Engineer: The target is a winged helix-turn-helix transcriptional regulator from Rhodococcus.

Target sequence: MVSPETATNLIDILRGLVRQARGVAVRSQHLGMLPPPLGALLGNVECSQGHRPSVLAEELRVTQSALSRQVSHAEALGYVQRTPDPLDRRATLLSLTESGAEALRIHREAQLDWLRTAIADWSEEEVADLAGRLDRLRSALDAEPVPLTAAY

Starting minibinder: GLEEFKKELMELLEEMAMSDSYEEAKEKFDRYLEIYKENLGSEKMKVLNELKGFFQMWFDYLAQQFGVN

Predicted starting complex, target first:
């Protein structure tokens, strides 16, 4: 069983990484990196084009009102579009526009470039080992009733 | 000028994003507006209004991150 001190250090490191990721998103906006919620929205719409907003709110773990604001913002930017649900004309489905797909592509490229630059001195083996350990941690946390993201 | 104002707003946003609590982020935003409340002309207000949705998105995101409702 890991000591409380070791676990506390890990928690502090994880908190710092999340903080850094938020900062990077702002600093790299001029390179096409999107705010995290906008990037997440476009990515989920891409994977699930034609889905109703209620499904997306659950997938993104946001309230319906927060999702509505995010969708309206993305629509104003020209990244997403609404179409009537053919099975229920009072409901809408979301999909990416061509501009939204391009913005998402640029966003992903910006993220990749940032990461590769930040760890340019790391070996392939070091990065692969870290990814494996993080994936193992993610799996362990998925088995717990209180997700880490709910606390941050 | 307006370009410097936009740069200051982005620096404010970064400081908010790097905060350790929702209250810390809100305090930074409120303090910035207090400093500028008497000096916000119509041109700066237009810039702030254009960025309103962007700031609201970040506040919603930080509230979710820190478990505030």

All structures and outcomes here are computed predictions rather than measurements, and real binding may differ.

The first design is M57→F + Q64→L. The binder's M57 rests against target P35, P37, L38 and H73, while its Q64 hydrogen-bonds to the backbone of target R61. Would this be preferred over the start?

Analyst: No, the start is predicted to bind far better and remains the current lead. The variant has no reliable placement on the target. A rigid ring may fit poorly where methionine bends, and leucine cannot make that hydrogen bond.

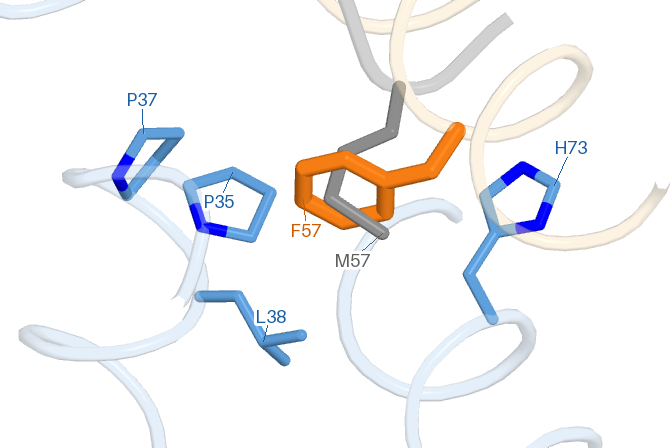
M57→F near target P35, P37, L38 and H73, with the old side chain gray, the new one orange and target residues blue. Throughout, dashed lines are the polar contacts of just the one model drawn; some don't hold up in repeat predictions, and the text doesn't count them.

Engineer: Next is E14→M + G67→L. Binder E14 touches target V26 and forms a salt bridge with R27; G67, in a binder loop, has no stable contact. Does binding improve?

Analyst: No, predicted binding declines sharply, and the pose becomes uncertain. Losing the salt bridge or the glycine's flexibility could matter, but this pair cannot separate them.

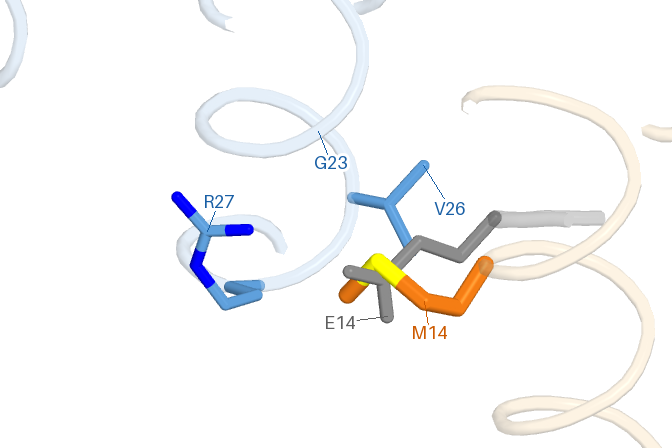
E14→M beside target G23, V26 and R27.

Engineer: M18, on the binder's first helix, lies against target R19 and G23. Should I expect M18→A to boost binding?

Analyst: No, expect a steep decline, with no convincing bound arrangement. Alanine is probably too short to cover the surface over target G23, which has no side chain to fill the gap.

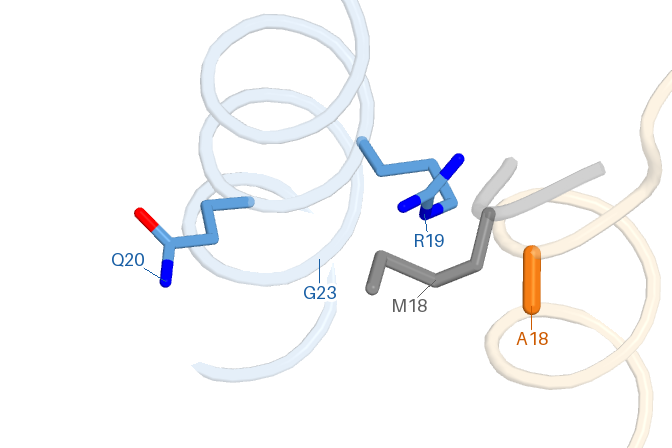
M18→A beside target R19, Q20 and G23.

Engineer: Judge M18→Y + G67→V, replacing that same methionine and the loop glycine. Does binding drop?

Analyst: Yes, predicted binding drops a long way, and no dependable pose emerges. Tyrosine may be too bulky over target G23, or valine may restrict the binder's loop.

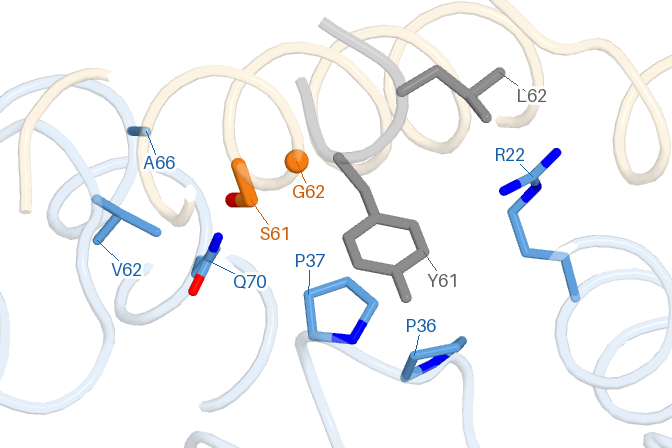
Y61→S + L62→G near target R22, P36 and P37.

Engineer: That leaves Y61→S + L62→G, which comes fourth in the sequence of designs; the tyrosine and valine pair comes sixth. On the binder's third helix, Y61 contacts target R22, P36 and P37, and L62 also meets R22. Is this deleterious?

Analyst: Yes, it is predicted to be deleterious, and its position on the target is unclear. Both swaps remove packing surface, and glycine may also loosen the helix.

Engineer: The fifth is M57→W + W58→V. Binder M57 covers the patch around target P37, while binder W58 spans target R22, A25, V26, P35 and P36. Which way does binding move?

Analyst: Steeply downward in the prediction, without a trustworthy pose. Valine probably cannot replace tryptophan's broad face, and a tryptophan one position earlier points in a different direction.

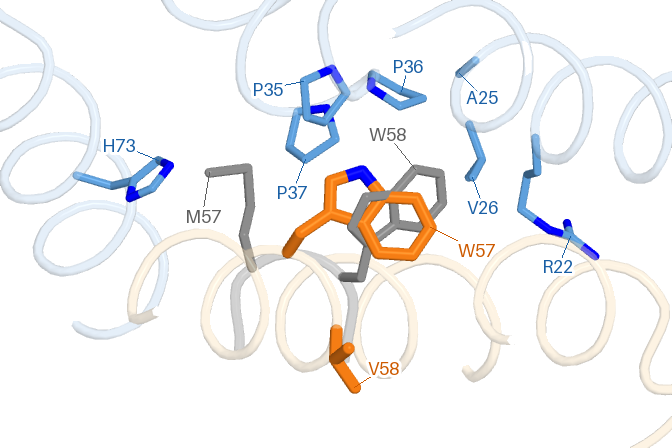
M57→W + W58→V among target R22, A25, V26, P35, P36, P37 and H73.

Engineer: So in sixth place, would M18→Y + G67→V be preferred over the current lead?

Analyst: No, the start is predicted to bind far better and is still the current lead. Neither swap is tested alone, so the cause stays open.

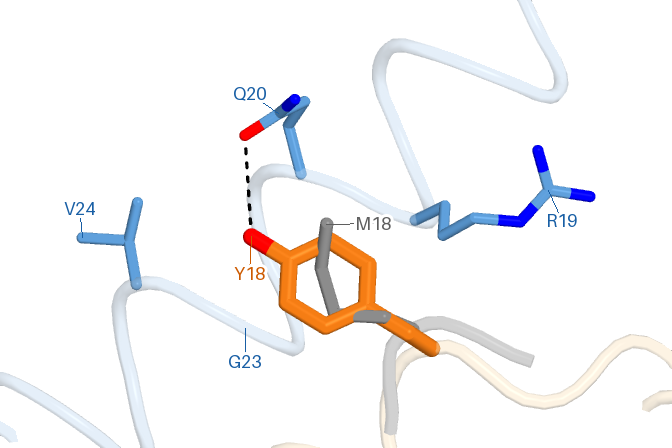
M18→Y beside target R19, Q20, G23 and V24.

Engineer: Now E14→K + F54→Q. Binder E14 pairs with target R27, and binder F54 leans on target Q29 and P35. Does binding improve?

Analyst: No, predicted binding is on a par, so the current lead stays. Binder K14 still touches target V26 and R27, binder Q54 hydrogen-bonds to target Q29, and binder Q56 now meets target R69. Either the salt bridge is dispensable or the new contacts offset its loss.

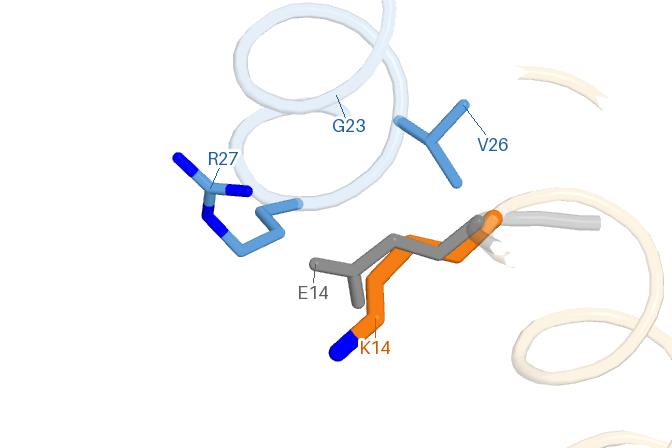
E14→K beside target G23, V26 and R27.

Engineer: Binder M10 and L13 touch target Q29 and V26, respectively. Should I expect a boost from M10→L + L13→S?

Analyst: No, expect a large decline, with no clear docking position. Small, polar serine probably leaves target V26 poorly covered, though the other swap may contribute.

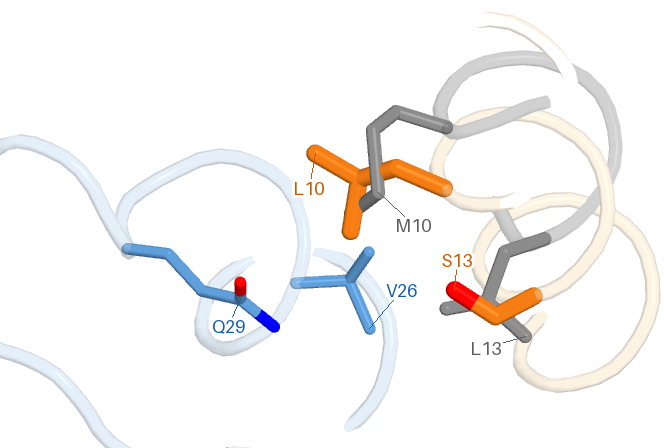
M10→L + L13→S near target V26 and Q29.

Engineer: Judge F54→T + Q64→N. The phenylalanine contacts target Q29 and P35, and the glutamine bonds to the backbone of target R61. Does binding drop?

Analyst: No, predicted binding climbs, and this becomes the current lead. Binder T54 only grazes target Q29, and binder N64 holds no lasting contact. The contacts do not explain the gain, but they suggest neither original side chain is essential.

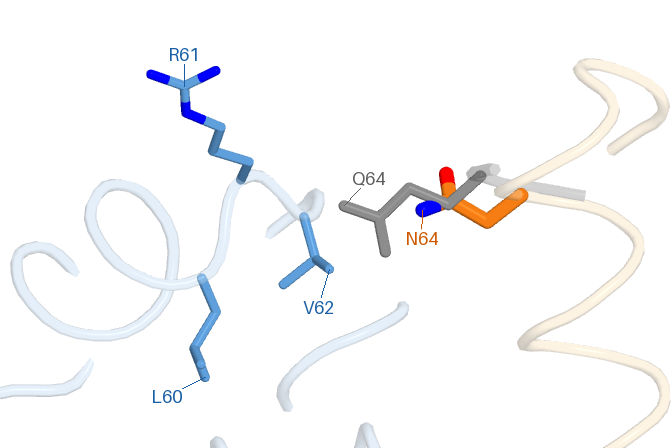
Q64→N near target L60, R61 and V62.

Engineer: On that background comes A17→Q + Y61→W. Binder A17 sits against target R22 and hydrogen-bonds to it through the backbone; binder Y61 meets target R22, P36 and P37. Is this deleterious?

Analyst: Yes, severely so in the prediction, which gives no reliable pose. Both swaps add bulk around target R22 and may overcrowd it.

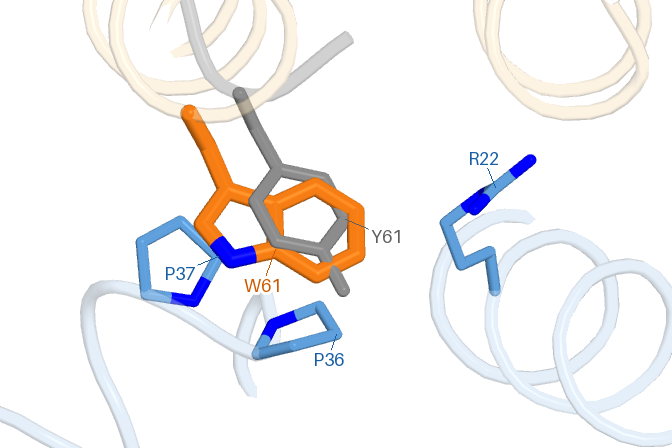
Y61→W beside target R22, P36 and P37.

Engineer: Consider M57→T + Q65→W. The methionine contacts target P35, P37, L38 and H73, and the glutamine hydrogen-bonds to target R22. Which direction does binding take?

Analyst: Downward: modelled binding deteriorates. Binder T57 keeps only target P35, while binder W65 gives up the hydrogen bond and rests on target V18. Threonine seems too short for its patch, although either swap could be responsible.

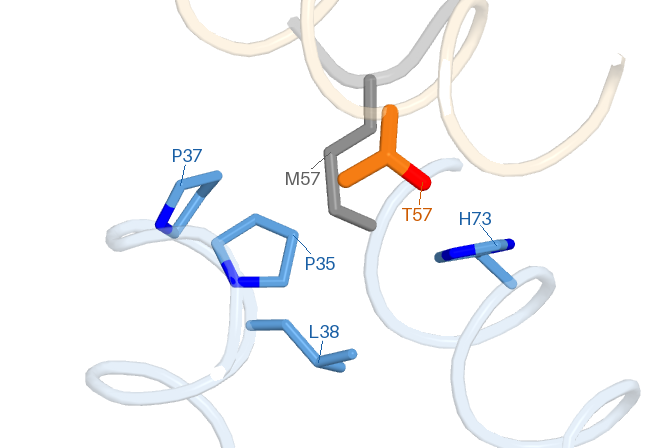
M57→T near target P35, P37, L38 and H73.

Engineer: Binder M18 covers target R19 and G23, while L33, on the binder's second helix, has no regular target contact. Would M18→E + L33→E be preferred?

Analyst: Yes, it is predicted to bind better and becomes the current lead. Binder E18 keeps that packing and adds a salt bridge to target R27; binder E33 stays out of contact. Binder M10 loses its contact with target Q29, and binder Q65 its hydrogen bond to target R22. Glutamate plausibly offers the reach alanine lacks plus a complementary charge, but its share of the gain is not isolated.

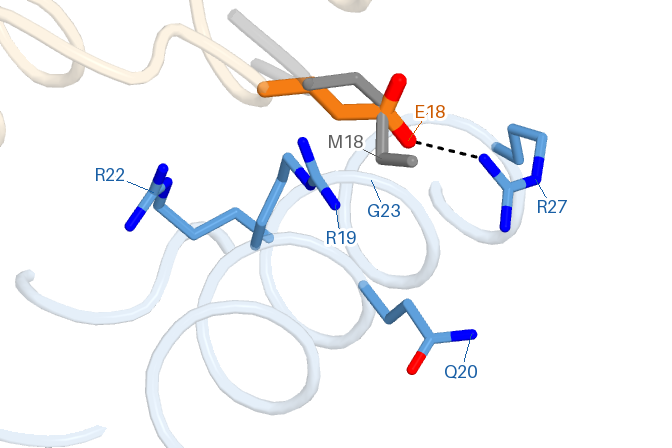
M18→E among target R19, Q20, R22, G23 and R27.

Engineer: Next is L62→K + N64→R. Binder L62 lies against target R22, and binder N64 now brushes target R61, V62 and L148. Does binding improve?

Analyst: No, computed binding declines greatly, and the placement is uncertain. Both swaps put positive charge near target arginines, so repulsion is a likely cause.

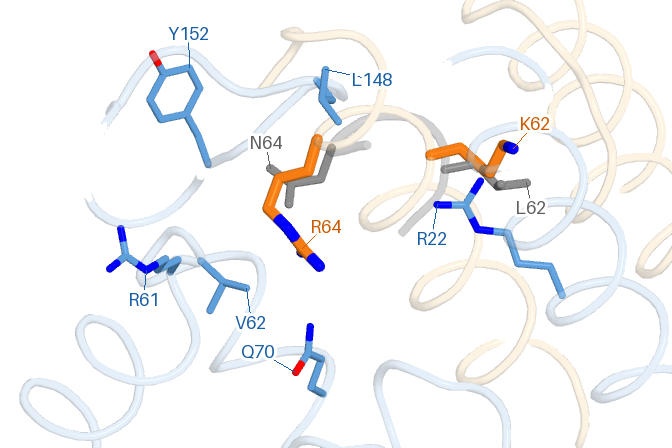
L62→K + N64→R near target R22, R61, V62 and L148.

Engineer: L40 sits in a binder loop without any persistent target contact. Should I expect L40→E to boost binding?

Analyst: Yes, a boost is predicted, and the swap joins the current lead. Binder E40 has no persistent contact either, so the interface gives no direct explanation. Extra negative charge might suit this arginine-rich site from a distance.

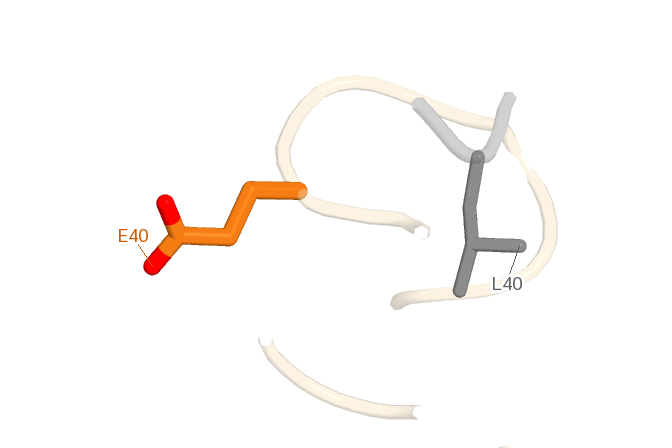
L40→E, with no target residue near enough to draw.

Engineer: Judge L62→E, replacing the leucine against target R22. Does binding drop?

Analyst: Yes, predicted binding drops heavily, even though binder E62 forms a salt bridge with target R22 and binder N64 bonds to the backbone of target R61. Binder W58 loses target A25, and binder Y61 loses target P36. Leucine probably supports this aromatic cluster in a way that neither charged replacement does.

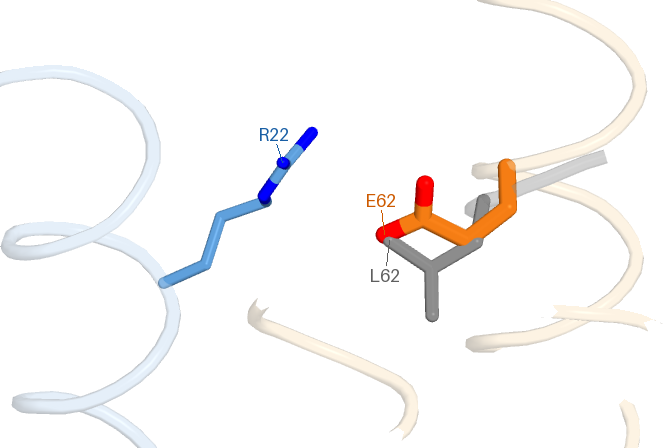
L62→E beside target R22.

Engineer: On the binder's third helix, G53 skims target H73, and Q65 now lightly touches target T149. Is G53→E + Q65→S deleterious?

Analyst: Yes, it is predicted to weaken binding. Binder E53 settles against target H73, while binder S65 has no stable partner. These contacts offer no clear reason for the decline.

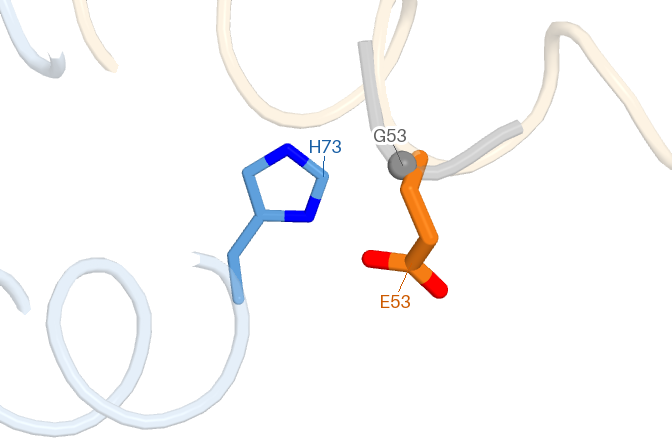
G53→E beside target H73.

Engineer: Take E18→D + Y61→R. The glutamate covers target R19 and G23 and pairs with R27; the tyrosine meets target R22, P36 and P37. Which way does binding go?

Analyst: Far downward in the prediction, with no credible pose. Aspartate may fall short of target R27, and arginine replaces an aromatic ring with positive charge beside target R22. Either could account for it.

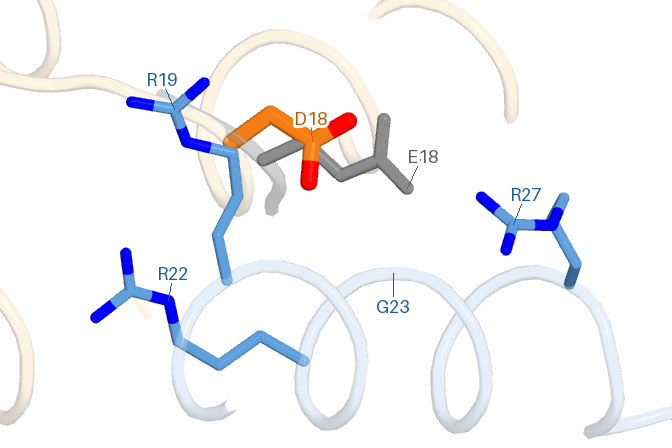
E18→D near target R19, R22, G23 and R27.

Engineer: Which design is best overall?

Analyst: The one carrying M18→E + L33→E + L40→E + F54→T + Q64→N. It is predicted to bind far better than the start, with a confidently modelled interface.

Final sequence: GLEEFKKELMELLEEMAESDSYEEAKEKFDRYEEIYKENEGSEKMKVLNELKGTFQMWFDYLANQFGVN

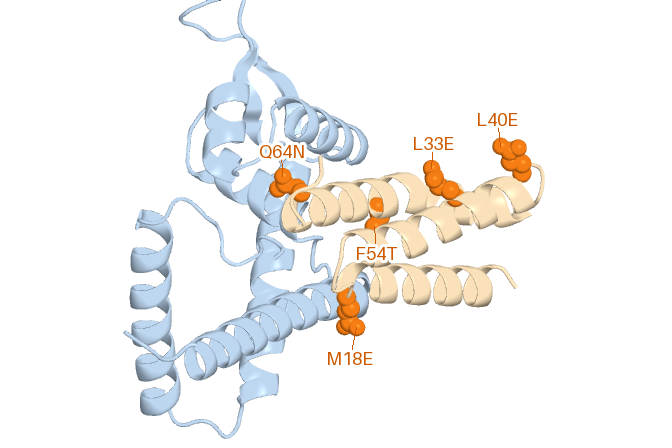
The whole final complex, with the target pale blue, the binder pale orange and side chains that differ from the start as orange spheres.

Engineer: What does this target want from a binder?

Analyst: The predictions favor a hydrophobic and aromatic center with acidic edges. Binder M57, W58 and Y61 cover the target's P35 to L38 stretch, and binder L13 covers target V26. Target R22 is surrounded by binder A17, W58, Y61 and L62, and hydrogen-bonds to the binder's backbone at A17 and S19. Around that center, binder E14 and E18 pair with target R27, binder D20 with target R19, and binder D60 with target R69.

On the binder, position 18 appears to need a long, flexible side chain and position 62 a nonpolar one, while 54 and 64 accept smaller polar residues. Glutamate also suits position 40, away from the interface. The predictions argue against charge at 62, even when it makes a salt bridge. On the less certain evidence of paired swaps, they also disfavor shrinking or enlarging the central side chains, adding positive charge near target R22, and replacing binder G67.